# Side-chain replacements in a nanobody against a DUF4440 domain-containing protein

The target was a DUF4440 domain-containing protein from Actinomycetes.

Target sequence: MDDGELIIEREIALQRPQVRADRAAVLALLTPDFVEVDRTGRAWDAESVATALAAQQGYVQPQATDFALARLAPGVCLLTYRDEATMHSSVWVRSEDGQWLLRFHQQTSRAS

Starting nanobody, numbered sequentially: QVQLQESGGGLVQAGSSLRLACAATGSDFSRFDFGWYRQAPGKQRGMVAIILRGPLPIYADSVKGRFTISRDNAKNTVYLQMNSLKPEDTATYYCHADKVTITGGSYKPSDYWGQGTQVTVSS

Predicted complex (target, then binder):
């Protein structure tokens, strides 16, 4: 079974307004040592990201395109994609219980 | 496309159990993520439980240990088993389905909602 579809689906799940609005839903998809680097270069941990997403108002799910998945090692995948404003890099890892969770996500602003 | 119909709501005493069912009609049931959301008067609609494909069940903190979400692909049905019900669980419960579709190289989320079923828990 190719886990690539599942990884992409879970990346997109984190962009759903219904998921982002709930801290428990966001945290369930992240590793405990998760790191986000936002467009300004600021780093966030799992708890601070989950809180910030739940507090965000006026969010509209972006149209994500150009998904590419690379298997870097057993249980480690790099996912890259873009939307209108941002290039995305995500590292997904398979936890001890077999679930794919997000370990690292970085946003890079696109030149307009 | 999918249509969602909730059932199993009602009026019960605190401490009781209820089982909600969400019957999904349409193709591709196994490709969807499902969830239960609830809305009490004067409150925003909030997540109760979701079950991502894979599967991965996820629960709101207020219901962990008391509620269980499950899916039965053979019956095209999603369930919410609600145990140890409290008056605070009183709400309209909505079934939600979401599928990611790729069109022209873009992921396009498609989401669907049921009409809701009322759960009322008296003290």
């Amino acid at each position: 079974m190719d886990d690539g579809e599942l990884i992409i689906e879970r990346e997109i799940a984190l962009q759903r307004p219904q998921v982002r609005a709930d801290r428990a839903a966001v945290l369930a998809l992240l590793t405990p040592d998760f790191v986000e680097v936002d467009r300004t270069g600021r780093a966030w941990d799992a708890e601070s990201v989950a809180t910030a997403l739940a507090a965000q108002q006026g969010y509209v799910q972006p149209q994500a395109t150009d998904f590419a998945l690379a298997r870097l090692a057993p249980g480690v995948c790099l996912l890259t994609y873009r939307d209108e404003a941002t290039m995305h890099s995500s590292v997904w890892v398979r936890s001890e219980d077999g679930q794919w969770l997000l370990r690292f996500h970085q946003q890079t602003s696109r030149a307009s | 496309q999918v249509q969602l119909q909730e059932s199993g709501g009602g009026l019960v005493q605190a401490g009781s159990s209820l089982r909600l069912a969400c019957a999904a009609t349409g193709s591709d049931f196994s490709r969807f993520d499902f969830g239960w959301y609830r809305q009490a008067p004067g409150k925003q609609r909030g997540m109760v439980a979701i079950i991502l494909r894979g599967p991965l069940p996820i629960y709101a903190d207020s219901v962990k240990g008391r509620f269980t979400i499950s899916r039965d692909n053979a019956k095209n049905t999603v369930y919410l088993q609600m145990n140890s019900l409290k008056p605070e669980d009183t709400a309209t419960y909505y079934c939600h389905a979401d599928k990611v579709t790729i069109t022209g190289g873009s992921y396009k989320p498609s989401d669907y909602w049921g009409q809701g079923t009322q759960v009322t828990v008296s003290s």

Nothing was measured experimentally: all structures and effects on binding were predicted by a model.

## The CDR2 and CDR3 loops

The first trial changed the binder's leucine 56 to valine, aspartate 98 to valine and serine 106 to glycine. The predicted effect was that binding became neither stronger nor weaker. Val56 lost the packing against target Arg10 and Gln99, Val98 lost the salt bridge to target Arg16, and position 106 remained peripheral. A new backbone hydrogen bond from binder Gly54 to target Arg10 may have partly compensated. The starting design was retained.

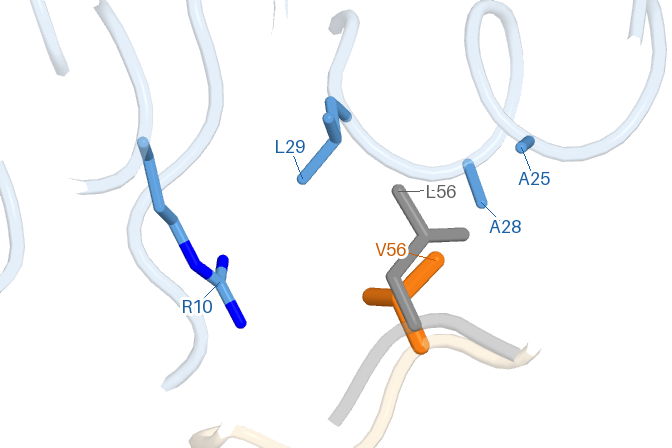
Leucine 56 to valine near target Arg10, Ala28 and Leu29, with the old binder overlaid on the new pose (old side chain gray, new orange, target blue). The close-ups each come from a single predicted structure, whose polar contacts are dashed; the text goes by what most predictions agree on, which may be fewer bonds.

Changing serine 106 to proline gave a large computed loss of binding. The CDR3 serine had only grazed target Gln63, Ala64 and Thr65, yet the variant could not be placed reliably. Proline may have restricted the loop's backbone.

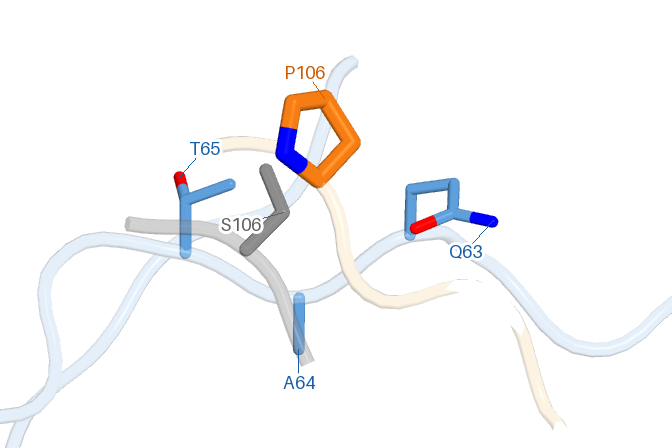
Serine 106 to proline, overlaid on the earlier pose beside target Gln63, Ala64 and Thr65.

The glycine 105 to glutamine variant was expected to lose much affinity. Glycine had lightly touched target Ala64, Thr65 and Asp66, whereas glutamine yielded no dependable complex, suggesting a need for glycine's small size or flexibility.

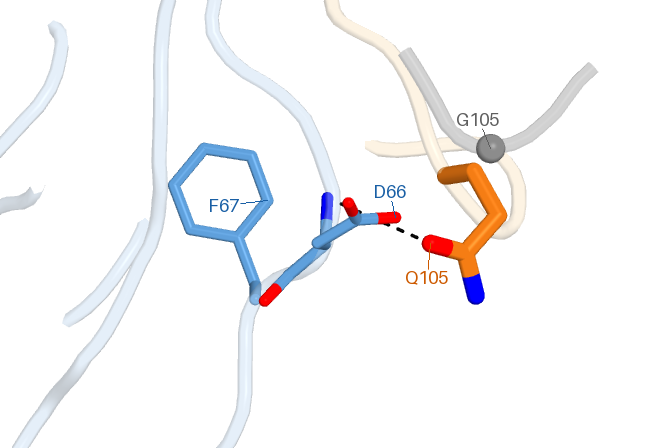
Glycine 105 to glutamine near target Asp66 and Phe67.

## CDR1, CDR2 and the target helices

The modelled effect of changing aspartate 33 to glutamine was much stronger binding, making this the best design so far. The CDR1 residue gave up a salt bridge with target Arg16 for light contact with target Glu9 and Ala13. Binder Arg53 gained packing against target Met1 and Glu9, and binder His96 hydrogen-bonded to target Gln18. Removing a negative charge near Glu9 plausibly outweighed the lost bridge.

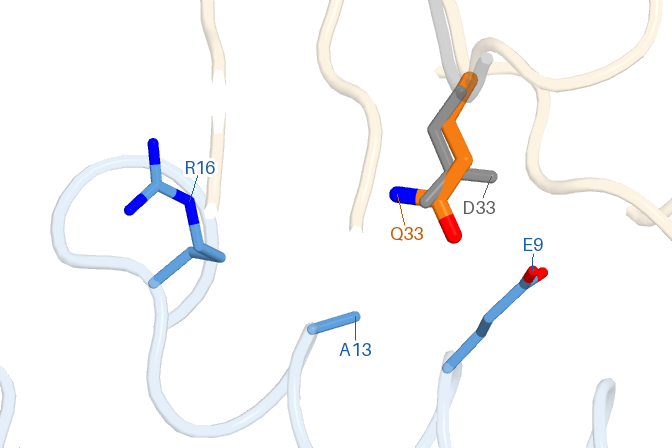
Aspartate 33 to glutamine among target Glu9, Ala13 and Arg16.

With Gln33 carried forward, the predicted outcome of proline 55 to glycine was a large loss of binding. A backbone hydrogen bond to target Gln99 dwindled to a glancing contact, perhaps because proline had held the CDR2 turn in shape.

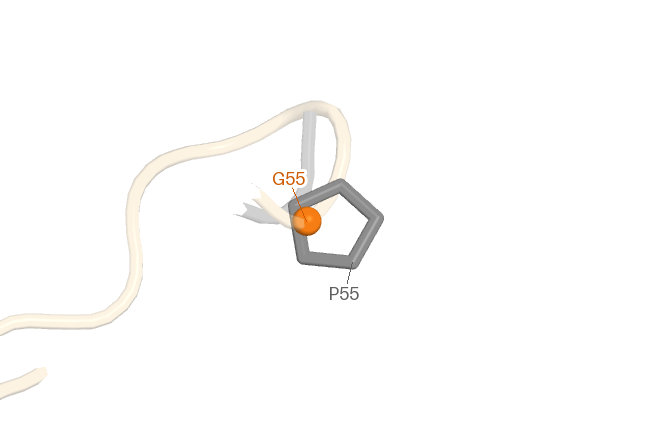
Proline 55 to glycine, with no target residue near enough to draw.

A variant combining arginine 53 to serine, isoleucine 58 to leucine and serine 106 to glutamine was predicted to lose substantial affinity. No reliable complex emerged. Serine could not reproduce Arg53's salt bridge to target Glu9, although the other replacements may also have contributed.

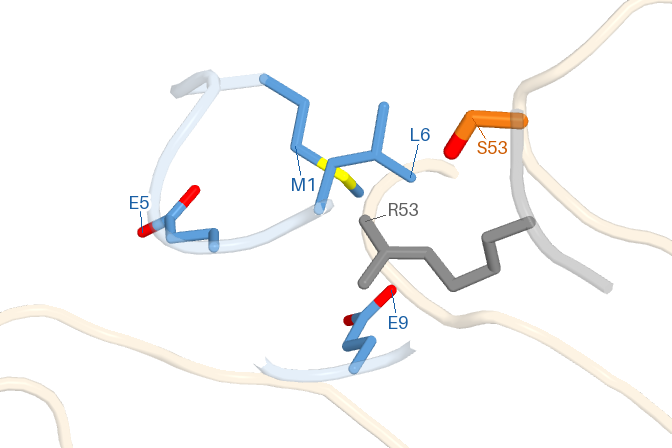
Arginine 53 to serine near target Met1, Glu5, Leu6 and Glu9.

Changing arginine 31 to aspartate left modelled binding about the same, and the replacement was not kept. Salt bridges from this CDR1 position to target Glu5 and Glu9 disappeared, but binder Arg53 gained one to Glu5, possibly making Arg31 dispensable.

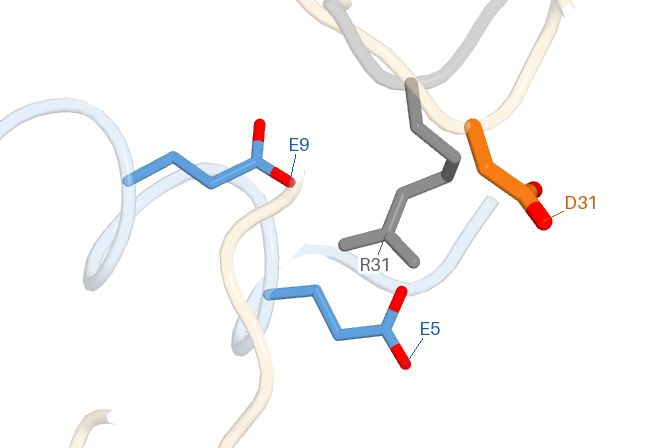
Arginine 31 to aspartate opposite target Glu5 and Glu9.

The computed outcome of isoleucine 58 to leucine alone was a large loss of binding. Packing shifted from target Ala25 and Ala28 to Leu29, and binder His96 lost its contacts with target Gln18. In this background, different branching apparently altered how the binder sat.

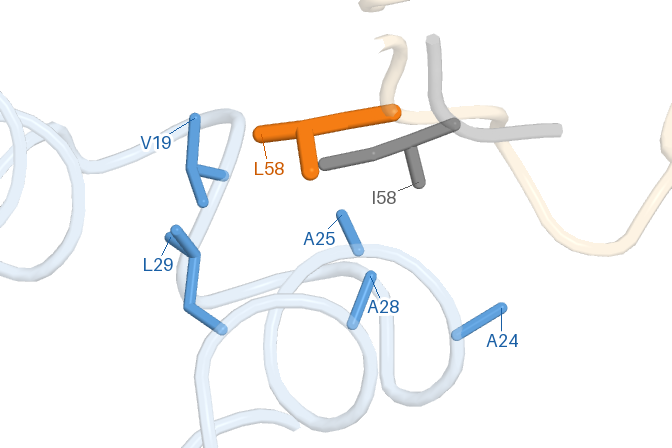
Isoleucine 58 to leucine against target Ala25, Ala28 and Leu29.

The isoleucine 58 to asparagine variant was expected to lose much affinity. It had no credible placement, probably because a polar amide suited the nonpolar patch at target Ala25 and Ala28 poorly.

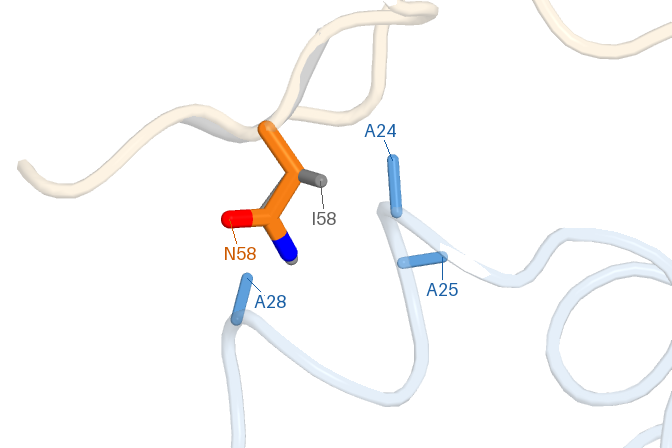
Isoleucine 58 to asparagine, overlaid on the earlier pose beside target Ala24, Ala25 and Ala28.

The next trial combined arginine 31 to asparagine, proline 55 to lysine and aspartate 98 to glutamine. Its predicted effect was weaker binding. These positions lost, respectively, salt bridges to target Glu5 and Glu9, the backbone bond to target Gln99 and a salt bridge to target Arg16. Their separate costs could not be resolved.

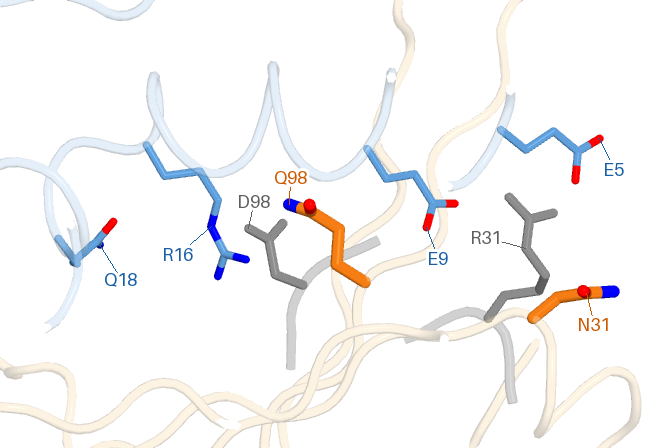
Aspartate 98 to glutamine and arginine 31 to asparagine, with target Glu5, Glu9, Arg16 and Gln18.

The modelled outcome of leucine 56 to lysine was a large loss of binding. Lysine formed a salt bridge with target Asp97, but leucine's packing against target Arg10 and Gln99 vanished, as did binder Pro55's backbone bond. A positive charge beside Arg10 may have been a poor substitute for nonpolar contact.

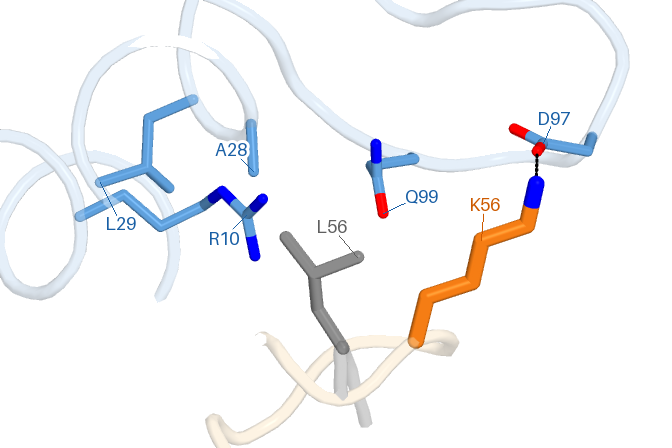
Leucine 56 to lysine among target Arg10, Asp97 and Gln99.

## Target Arg16 and the neighboring helical surface

The proline 109 to glutamate variant was predicted to lose affinity. This CDR3 position kept its packing against target Arg16, adding a salt bridge to it and a hydrogen bond to target Gln61, while binder His96 lost contact with target Gln18. The contacts did not readily explain the decline.

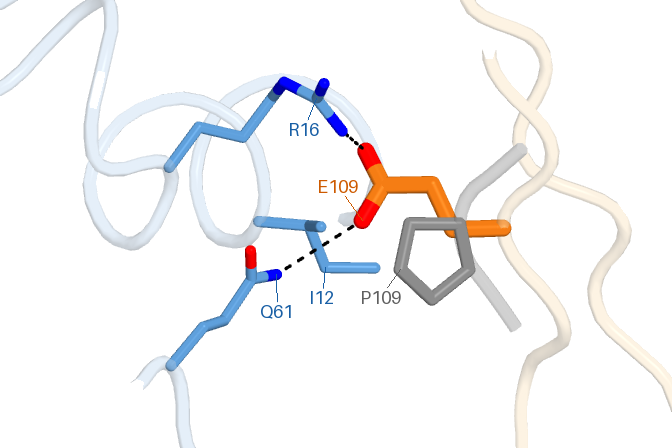
Proline 109 to glutamate near target Ile12, Arg16 and Gln61.

Glycine 54 to leucine, leucine 56 to tyrosine and aspartate 98 to tyrosine together made computed binding much weaker. The variant could not be positioned with confidence. All three added bulk, which may have crowded the surfaces around target Arg10 and Arg16.

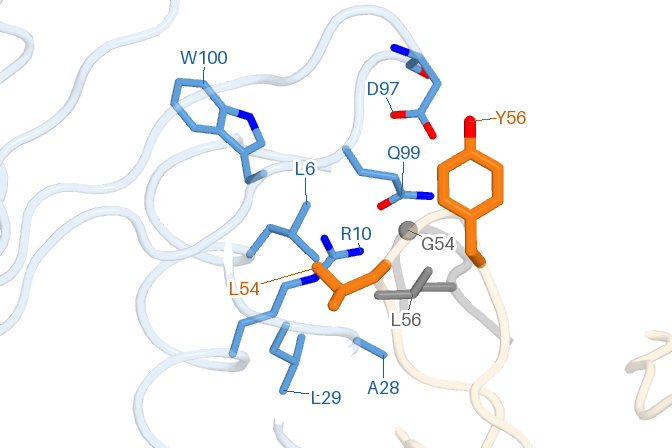
Leucine 56 to tyrosine and glycine 54 to leucine, overlaid on the earlier pose near target Leu6, Arg10 and Gln99.

The predicted outcome of proline 109 to glutamine was a gain in binding, and this became the best design so far. Glutamine retained proline's packing and hydrogen-bonded to target Arg16 and Gln61. Binder Val100 and Ile102 gained packing against target Glu9 and Glu5, and binder Gly105 paired backbones with target Phe67. Glutamate had produced those same surrounding changes, so the advantage seemed to lie in the neutral amide.

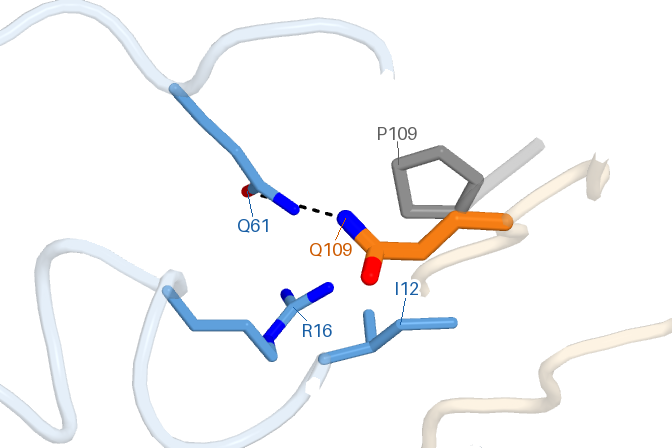
Proline 109 to glutamine near target Ile12, Arg16 and Gln61.

A variant adding phenylalanine 32 to tyrosine, isoleucine 58 to leucine and aspartate 98 to valine was expected to gain affinity, and became the best design so far. Position 32 made no lasting target contact before or after. Leu58 lay against target Val19, Ala25 and Leu29, while Val98 gave up the salt bridge to target Arg16, which now hydrogen-bonded to binder Gln33. Because Leu58 alone had fared badly, its effect probably depended on context, and no single replacement could be credited.

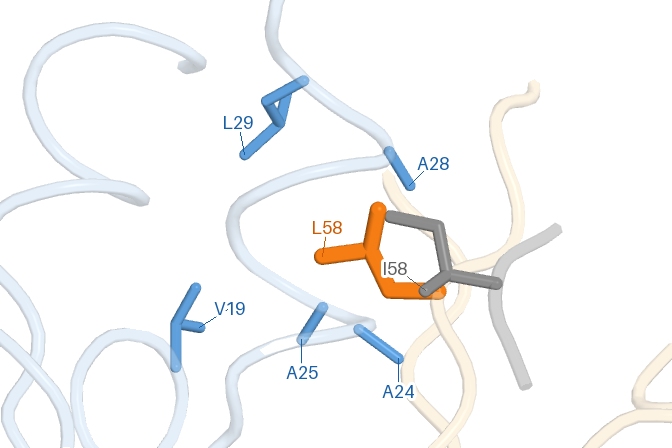
Isoleucine 58 to leucine against target Val19, Ala25 and Leu29.

## The loops around target Glu9 and Arg10

On that background, leucine 52 to glutamine, arginine 53 to leucine and glycine 105 to glutamate made predicted binding much weaker. No trustworthy complex remained. Any of three interactions could have been responsible: Leu52's packing against target Ala13 and Leu29, Arg53's salt bridge to target Glu9, or Gly105's backbone bonds to target Asp66 and Phe67.

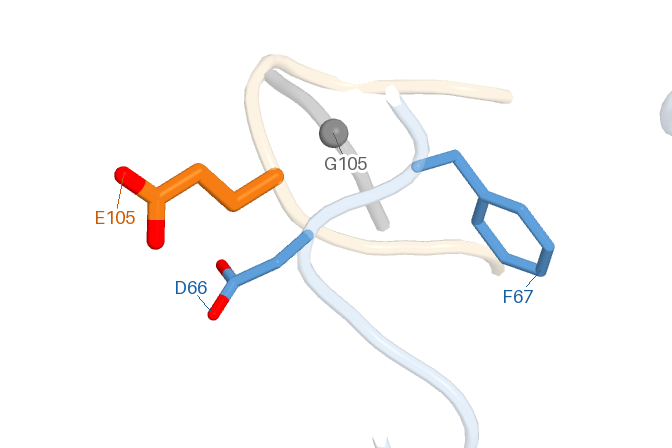
Glycine 105 to glutamate, overlaid on the earlier pose beside target Asp66 and Phe67.

The computed outcome of isoleucine 50 to glutamate, glycine 54 to aspartate and proline 55 to serine was a large loss of binding. Glu50 and Asp54 turned marginal contacts into salt bridges with target Arg16 and Arg10. However, Ser55 lost the bond to target Gln99, binder Gln33 lost its bond to Arg16, and binder Leu52 left target Ala13 and Leu29. The new charge pairs apparently could not compensate.

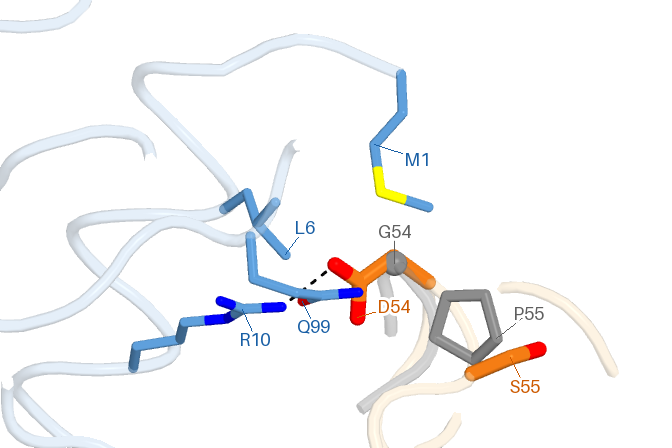
Glycine 54 to aspartate and proline 55 to serine near target Met1, Leu6, Arg10 and Gln99.

The valine 100 to isoleucine variant was predicted to keep about the affinity of the best design so far, and was not adopted. The larger side chain reached target Ile12 as well as Glu9, but binder Tyr107 lost packing against target Ala64, perhaps an even exchange.

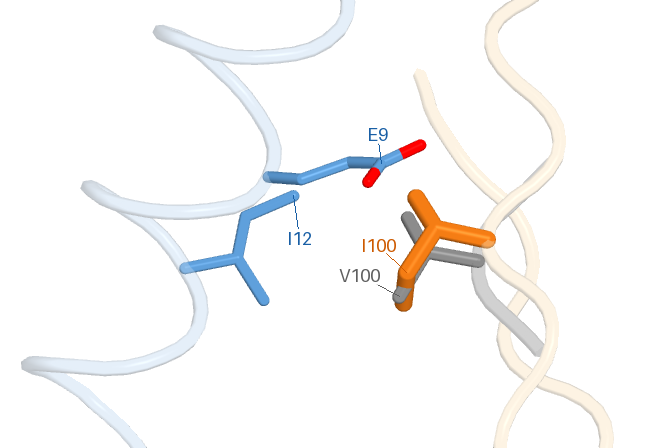
Valine 100 to isoleucine beside target Glu9 and Ile12.

The modelled effect of arginine 53 to threonine, leucine 56 to serine and serine 106 to arginine was much weaker binding. The binder had no convincing placement. Shortening the two CDR2 side chains plausibly removed the salt bridge to target Glu9 and packing against target Arg10, Leu29 and Gln99, though Arg106 may also have interfered.

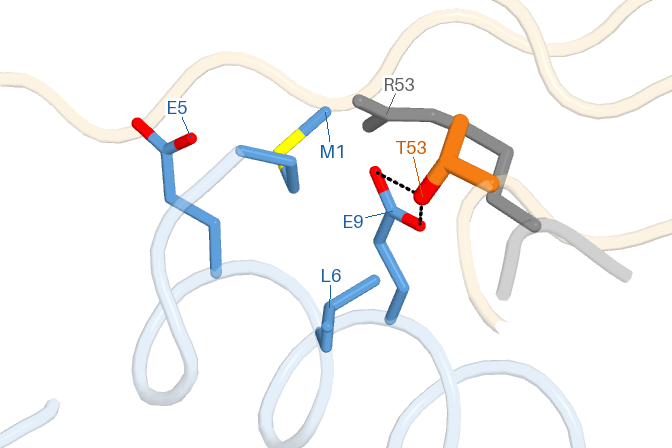
Arginine 53 to threonine near target Met1, Glu5, Leu6 and Glu9.

## The interface as a whole

The best design overall carried Tyr32, Gln33, Leu58, Val98 and Gln109, and was predicted to bind far better than the starting nanobody.

Final sequence: QVQLQESGGGLVQAGSSLRLACAATGSDFSRYQFGWYRQAPGKQRGMVAIILRGPLPLYADSVKGRFTISRDNAKNTVYLQMNSLKPEDTATYYCHAVKVTITGGSYKQSDYWGQGTQVTVSS

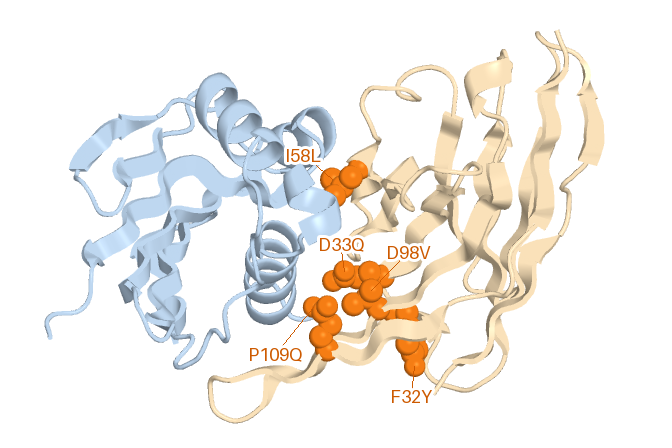
The final complex, with the target pale blue, the binder pale orange and side chains that differ from the start as orange spheres.

The predictions favored a largely nonpolar CDR2, with Leu52 and Leu56 against target Leu29 and its surroundings, and Pro55 presenting its backbone to target Gln99. Binder position 58 called for isoleucine or, depending on context, leucine. Binder Arg53 paired with target Glu9 and appeared worth preserving, although it was never replaced alone. In CDR3, the favored arrangement had Gly105 against the backbone of target Asp66 and Phe67, and the unvaried Tyr107 against target Ile12 and Phe67.

Around target Arg16, the predictions preferred neutral glutamine to an acidic residue at binder positions 33 and 109, even at the price of a salt bridge. They disfavored lysine at binder position 56, asparagine at 58, glycine at 55, a long side chain at 105 and proline at 106.